Target, a Phd/YefM family antitoxin from a type II toxin-antitoxin system: MTSKTEINARLEFWREALKALRKAYLALLDGGVKSYTLKDRELTLLDMPSLMKEIKEAEQKVDELKALASGGSRRKAVAVIPRDW

Starting binder, an antibody Fv: VH: EVQLQESGPSLVKPSQTLSLTCSVTGDSSGNLIWSWIRKFPGNKLEYMGYITIFGLTEYHPSLKSRISITRDTSKNQHYLQLSSVTTEDTATYYCANRNQGYWGEGTLVTVSA VL: DIVLTQSPATLSVTPGDSVSLSCRASQSVDKDLHWYQQKSHESPRLLIKYTSKSLSGIPSRFSGSGSGTDFTLSINSVETEDFGMYFCQQRDDWPFTFGGGTKLEIK

Here is the predicted structure of the unmutated complex.
């Protein structure tokens, strides 16, 4: 069983990743930049499909880790993430 | 110049679904993020959620089970649905272009028996 | 959620006075802090984005400053048309949040 300290550390990591990914996504859509630098990655509008996939994966990780941190079992919650967009 | 206009009922009964339309006119070529914001009595503002041109949505956590934001690009419209309303949902509802700061005139929706 | 605290709640001034409105965030929002004006019976309008970037058509007497957790909207020589409500908004982290507002009113 993964310790709560490890679960909370992973949760913090994925929350920060999700925040950074969403900021890049919204900044590219705001039309103020042709590209956006995320750490050592340069992202453009051509990267939007992969960026959306990364966002969805990070959301899933956050949901999983929240459930583990609360002491609950990992249910089928990840299966309810919408596929349509 | 872009103009946004909210439309929909001004009175909704508790437990019903509130449905609003935002119609956008003018040059909307840079408007890829569509938002709904509401202002409660007492001047408190709440950012309810947004939808992007690629369909990514985020909804305020307190509304997540009751809210839906959708769009129809062919009509240059986007829509708010808020189900199971209560009197606490009485507010002025605004649609907005997030990045350019254009807001509609707002529409007061009263939830009352 | 990031809480934005605006102070004072009400600011009473005479036209010609210079004023500063405060917005304090419960955690750093970097420079992703924006200011809106709402006059009576009007929709809000964006005055300042990203802390200090004025929108086109906004009078030069409006300026913004700050970073991290402490932000200021300054109005140099208030005019009668400036009375109304002022809100700050953060867009750094979801959900995006607004401050409670500062009412600028005539003394």

The site is mostly helical. Tyr25, Leu26, Leu29, Met48, Met52 and Ile55 offer hydrophobic surface, Lys19, Arg22 and Lys23 supply positive charge, and Asp30 lies in an adjoining loop. Residues without a prefix are the target's; H: and L: mark the binder's heavy and light chains, each numbered sequentially. Nothing here is measured, and every structure and outcome is a prediction. Each round starts from the working design, the best so far, and is compared with it.

Round 1 makes H:T52N/H:N99T. In CDR-H2, H:Thr52 hydrogen-bonds to Tyr25 and lies against Tyr25 and Leu29; in CDR-H3, H:Asn99 touches Asp30. The predicted outcome for engagement of the target is a loss. The variant has no reliable pose, so its contacts cannot explain the result, and neither substitution can be singled out.

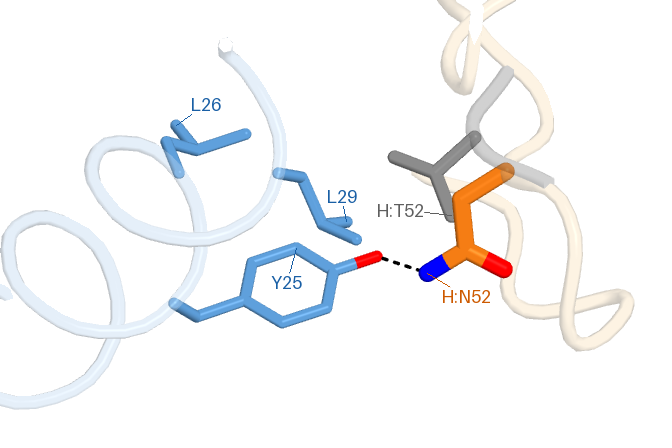
H:T52N beside Tyr25, Leu26 and Leu29, with the old side chain gray, the new one orange and target residues blue. Throughout, dashed lines are the polar contacts of just the one model drawn; the text follows the consensus of the predictions, so the two can differ.

Round 2 tries H:F54H in CDR-H2, where phenylalanine rests on Leu29 and Met48. This variant is predicted to bind more strongly and becomes the working design. Histidine keeps Met48, trades Leu29 for Tyr25 and Met52, and hydrogen-bonds to Tyr25. A ring that can both pack and hydrogen-bond probably suits a hydrophobic patch bearing a tyrosine hydroxyl. Meanwhile, the salt bridge to Lys19 passes from L:Asp92 to L:Asp93.

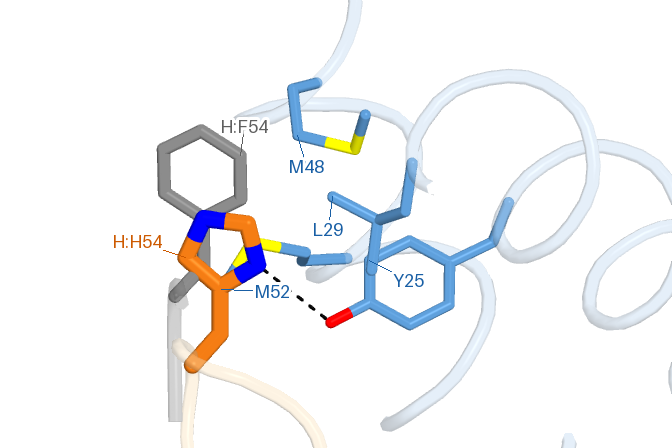
H:F54H with Tyr25, Leu29, Met48 and Met52.

Round 3 introduces H:R98Y in CDR-H3. The arginine, initially salt-bridged to Asp30, only grazes it in the working design. With this substitution, engagement will likely be preserved. Tyrosine packs against Asp30, L:Lys49 gains a salt bridge to it, and H:Asn99 hydrogen-bonds to the Leu29 backbone. These contacts bring no clear net gain, and the working design stays.

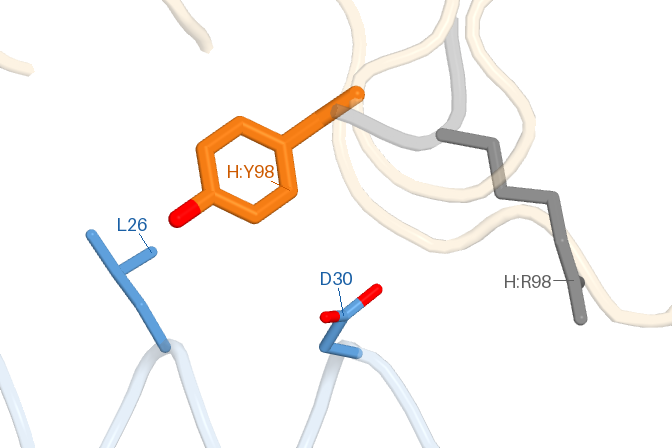
H:R98Y with Leu26 and Asp30.

Round 4 makes H:H54S, replacing the ring that hydrogen-bonds to Tyr25 and contacts Tyr25, Met48 and Met52. The change is predicted to strongly disfavor complex formation. Serine keeps the hydrogen bond but packs only on Met52. The bond alone is evidently insufficient, and the ring's bulk probably matters too.

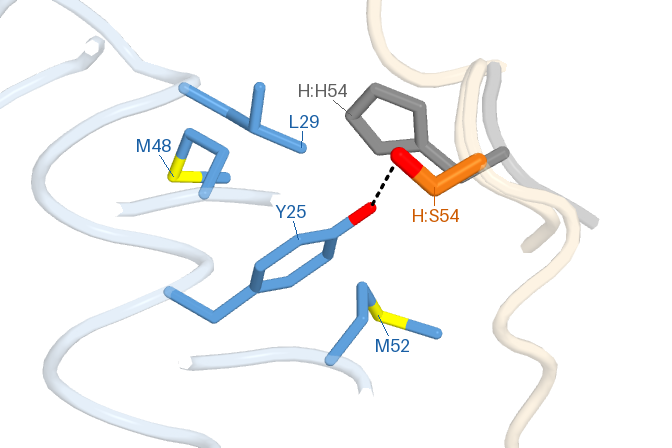
H:H54S with Tyr25, Leu29, Met48 and Met52.

Round 5 combines H:L32I/H:E58W/H:N99Y/L:D92W. H:Leu32 in CDR-H1 touches Leu29, and H:Asn99 touches Asp30. H:Glu58 in CDR-H2 and L:Asp92 in CDR-L3 form salt bridges to Arg22 and Lys23, respectively. The computed outcome is a loss of engagement. Isoleucine retains Leu29, tyrosine hydrogen-bonds to Asp30, and the tryptophans lie against the basic residues, but both salt bridges disappear. Aromatic bulk may be a poor replacement for complementary charge, although no substitution is isolated here.

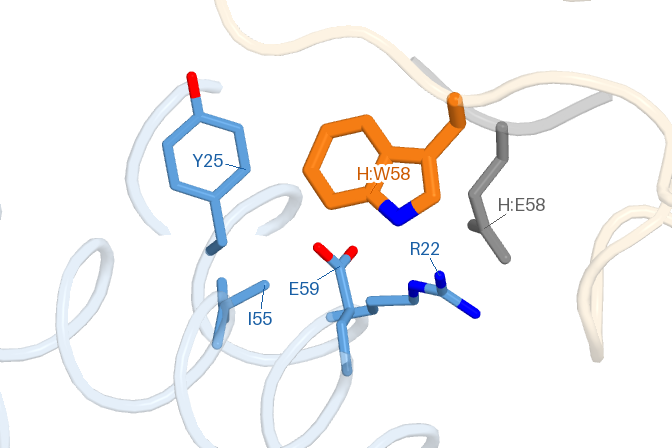
H:E58W with Arg22, Tyr25, Ile55 and Glu59.

Round 6 tries L:T51A at a CDR-L2 position with no steady target contact. The variant is no different from the working design in predicted binding and is not kept. Alanine makes no lasting contact either, as fits a position outside the interface.

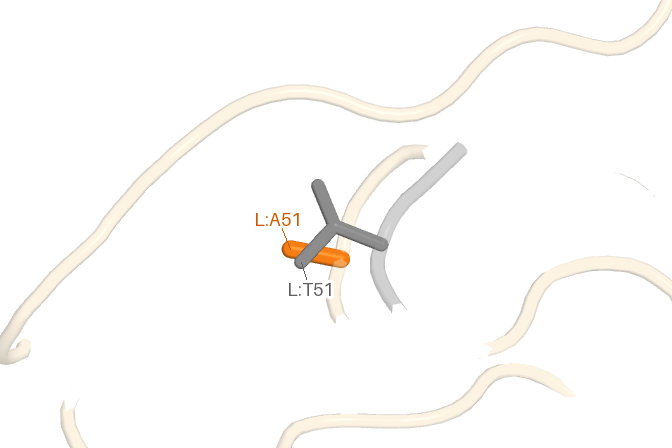
L:T51A, with no target residue near enough to draw.

Round 7 makes H:Y50N in CDR-H2, where tyrosine packs against Leu26. If the binder takes this on, engagement will likely be severely impaired. Asparagine has no stable contact with the target, and L:Asp93 stops packing on Lys19. A short polar side chain presumably cannot cover the leucine as the aromatic ring does.

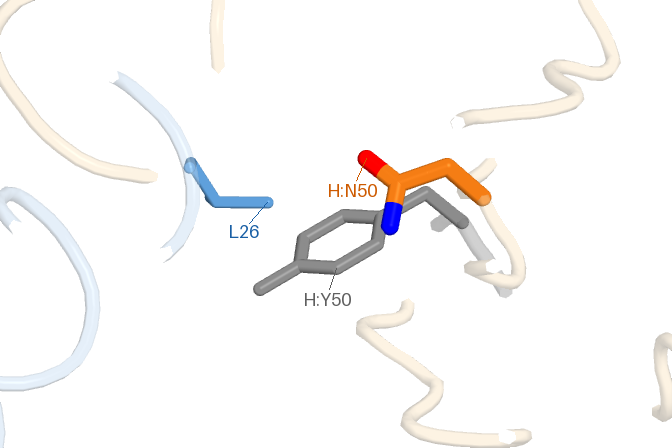
H:Y50N with Leu26.

Round 8 combines H:L32V/H:E58V/L:D93Y/L:F96R. H:Leu32 contacts Leu29, H:Glu58 pairs with Arg22, and in CDR-L3, L:Asp93 pairs with Lys19 while L:Phe96 brushes Leu26. The set likely disfavors complex formation. H:Val32 touches Leu29 and Asp30, L:Tyr93 hydrogen-bonds to Glu16, and L:Arg96 hardly meets Leu26. L:Asp92 takes over the Lys19 salt bridge, but H:Val58 cannot replace the one to Arg22, and H:His54 loses its packing on Tyr25. Either loss could contribute.

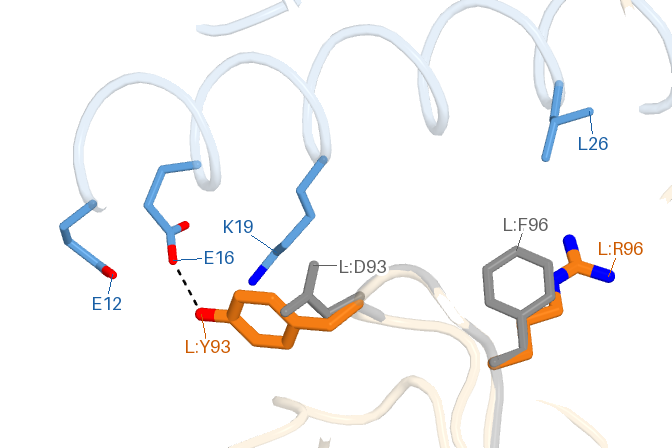
L:D93Y/L:F96R with Glu12, Glu16, Lys19 and Leu26, the old binder overlaid on the new pose.

Round 9 pairs H:H54D/L:T51A. The histidine engages Tyr25, Met48 and Met52, while the threonine stays clear of the target. The predicted result is poorer engagement. Aspartate keeps the Tyr25 hydrogen bond and packs on Tyr25 and Met52, but misses Met48. Since L:T51A alone is neutral, aspartate is the likely cause: it is smaller than histidine and puts a charge against hydrophobic surface.

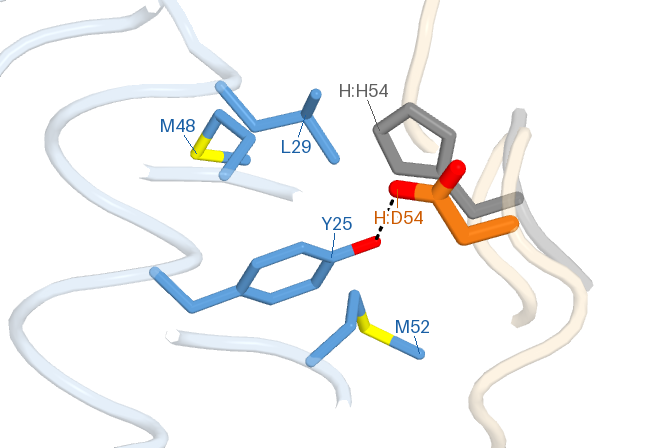
H:H54D with Tyr25, Leu29, Met48 and Met52.

Round 10 makes H:T52D/L:Y50R. H:Thr52 hydrogen-bonds to Tyr25 and packs on it and Leu29, while L:Tyr50 in CDR-L2 skims Asp30. This variant is expected to be a weaker binder. H:Asp52 reproduces the threonine's contacts, and L:Arg50 finds no steady partner. However, H:His54 loses its hold on Tyr25, H:Tyr50 leaves Leu26, and H:Glu58 approaches the like-charged Glu59. The cost may lie in these disturbed neighbors.

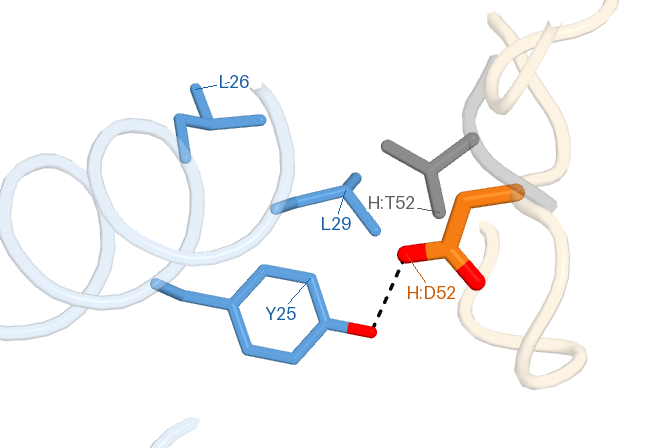
H:T52D with Tyr25, Leu26 and Leu29.

Round 11 tries H:L32K/H:R98Y, replacing a leucine against Leu29 and an arginine in marginal contact with Asp30. Engagement will likely be enhanced, and both substitutions enter the working design. Lysine still packs on Leu29, presumably through its aliphatic stem, and tyrosine packs on Asp30. H:Ile53 also reaches Leu29, and L:Lys49 forms a salt bridge with Asp30. Because H:R98Y alone is neutral, the gain probably comes from the lysine or from the two acting together.

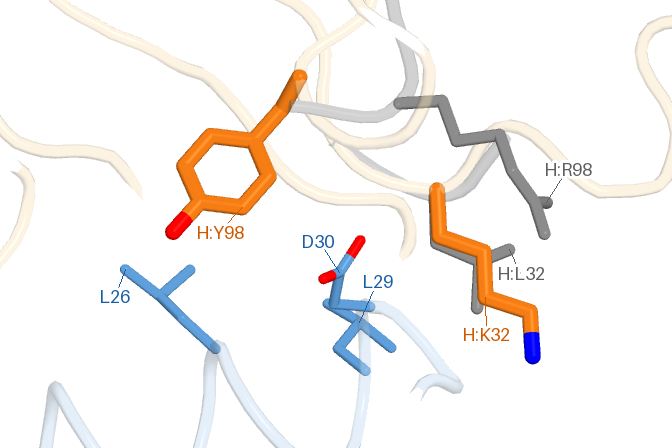
H:L32K/H:R98Y with Leu26, Leu29 and Asp30.

Round 12 combines H:K32R/H:T52D/H:Y98W/L:D93I. The old residues contact, in order, Leu29, both Tyr25 and Leu29, Asp30, and Lys19. The combination is predicted to disfavor complex formation heavily. No dependable pose emerges, so the contacts offer no explanation.

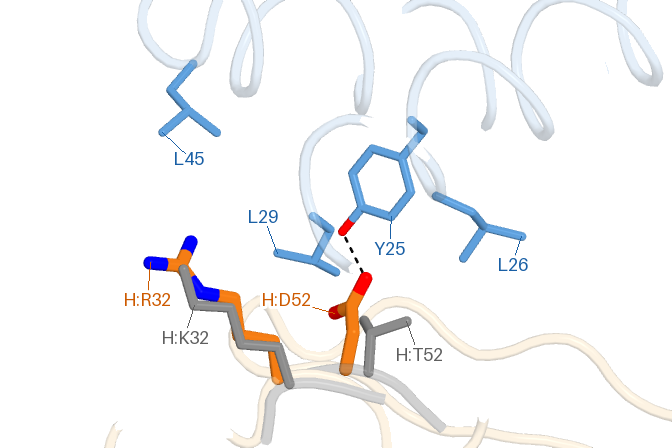
H:K32R/H:T52D with Tyr25, Leu26, Leu29 and Leu45.

Round 13 makes H:T52V/L:D32G. The threonine holds Tyr25 and Leu29, and L:Asp32 in CDR-L1 forms a salt bridge to Lys23. The modelled outcome for engagement is a loss. Valine, shaped like threonine but lacking its hydroxyl, retains the packing without the Tyr25 hydrogen bond. Glycine gives up the salt bridge, and several neighboring hydrophobic contacts lapse. Either missing polar interaction could account for the decline.

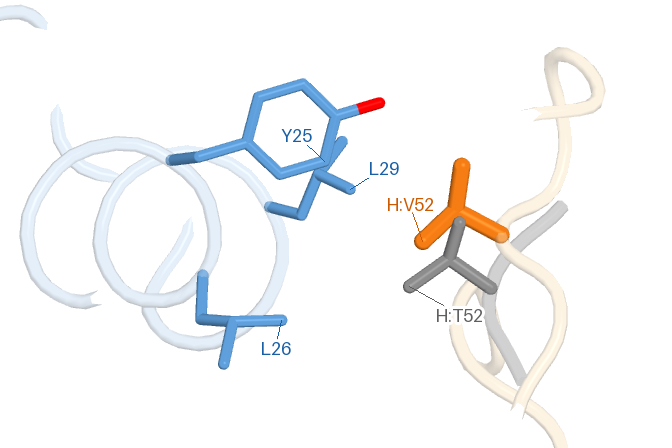
H:T52V with Tyr25, Leu26 and Leu29.

Round 14 pairs H:Y50V/L:Y50F. The heavy-chain tyrosine covers Leu26, while the light-chain one just reaches Asp30. The variant is predicted to bind more weakly than the working design. Neither replacement holds a steady contact, and the salt bridge from L:Lys49 to Asp30 is lost. Together with round 7, this suggests that H:Tyr50 matters for its reach, since even hydrophobic valine falls short of Leu26.

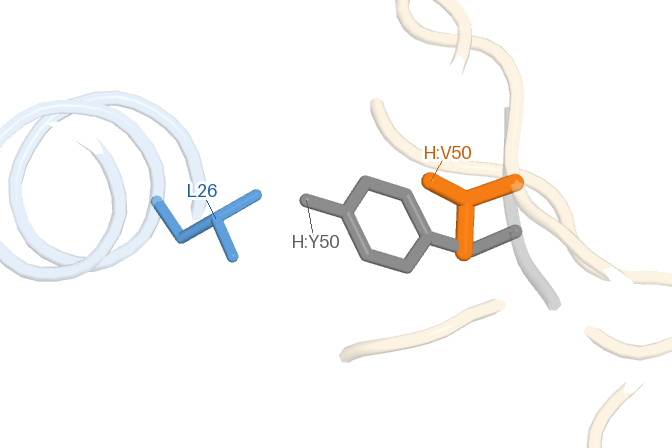
H:Y50V with Leu26.

Round 15 combines H:I33Y/H:Y98N/L:Y50H/L:D93E. H:Ile33 in CDR-H1 lies on Leu26 and Leu29, H:Tyr98 on Asp30 and L:Asp93 on Lys19, with L:Tyr50 at the fringe of Asp30. With these changes, engagement will likely be impaired. H:Tyr33 keeps both leucines and hydrogen-bonds to Asp30, but H:Asn98 and L:His50 make no lasting contact, L:Glu93 scarcely touches Lys19, and L:Lys49 loses its salt bridge. These losses plausibly outweigh the new bond.

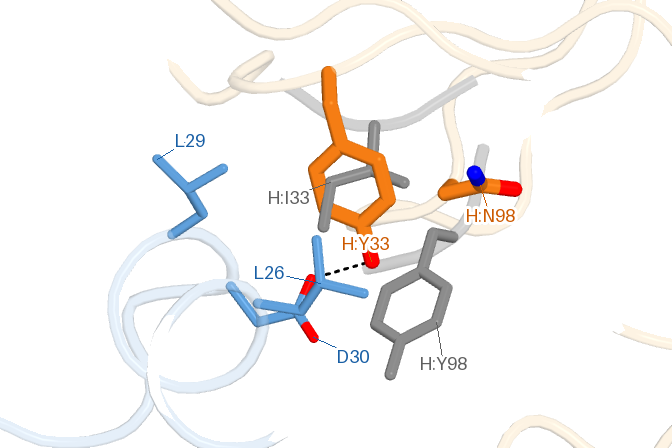
H:I33Y/H:Y98N with Leu26, Leu29 and Asp30.

Round 16 combines H:N31G/H:I33V/H:L56F/H:N99G. H:Asn31 in CDR-H1 has no steady contact, H:Ile33 covers Leu26 and Leu29, H:Leu56 in CDR-H2 touches Tyr25 and Ile55, and H:Asn99 hydrogen-bonds to the Asp30 backbone. The set likely favors complex formation and is carried forward. Phenylalanine keeps the leucine's contacts and adds Met52 and Lys56. H:Val33 retains both leucines and, like H:Lys32 and H:Gly99, now makes a backbone hydrogen bond with Asp30, although the L:Lys49 salt bridge is lost. Smaller side chains may let the loops close around Asp30 while the ring covers more helix, but the credit cannot be divided.

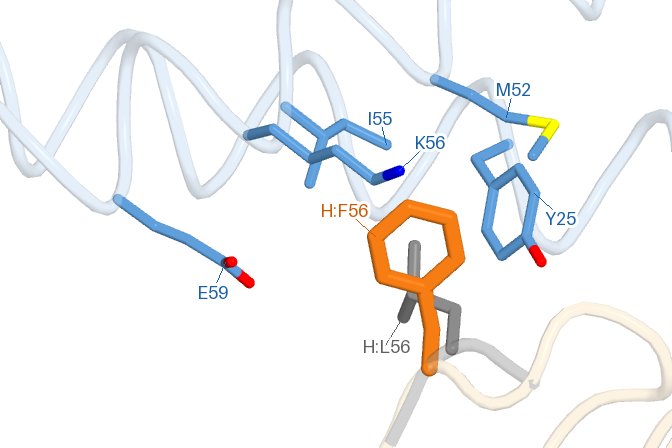
H:L56F with Tyr25, Met52, Ile55, Lys56 and Glu59.

The best design overall carries H:N31G/H:L32K/H:I33V/H:F54H/H:L56F/H:R98Y/H:N99G and an unchanged light chain. It is predicted to bind far better than the starting Fv, with moderate confidence in the modelled interface.

Its sequence: VH: EVQLQESGPSLVKPSQTLSLTCSVTGDSSGGKVWSWIRKFPGNKLEYMGYITIHGFTEYHPSLKSRISITRDTSKNQHYLQLSSVTTEDTATYYCANYGQGYWGEGTLVTVSA VL: DIVLTQSPATLSVTPGDSVSLSCRASQSVDKDLHWYQQKSHESPRLLIKYTSKSLSGIPSRFSGSGSGTDFTLSINSVETEDFGMYFCQQRDDWPFTFGGGTKLEIK

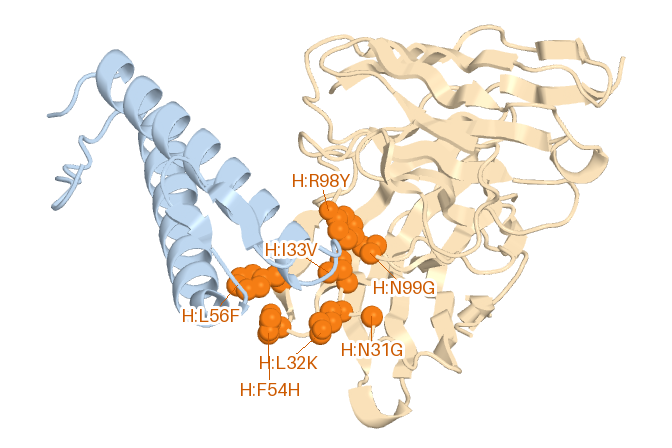
The whole final complex, with the target pale blue, the binder pale orange and side chains that differ from the start as orange spheres.

The predictions favor rings over the hydrophobic face. The clearest evidence supports H:Tyr50 against Leu26 and H:His54, which both packs on and hydrogen-bonds to Tyr25. Small polar replacements are to be avoided at both positions. H:Thr52 also appears worth keeping, since every variant replacing it fares worse, though always alongside other changes.

The remaining preferences rest on combined substitutions. The predictions favor H:Phe56 across Tyr25, Met52 and Ile55, H:Lys32 against Leu29, and H:Tyr98 against Leu26 and Asp30. Compact residues at H:31, H:33 and H:99 accompany backbone hydrogen bonding around Asp30. Finally, they favor keeping acids opposite the basic patch, with H:Glu58 facing Arg22, L:Asp32 and L:Asp92 facing Lys23, and L:Asp93 facing Lys19. Every variant that trades one of these for an uncharged residue is predicted to bind less well.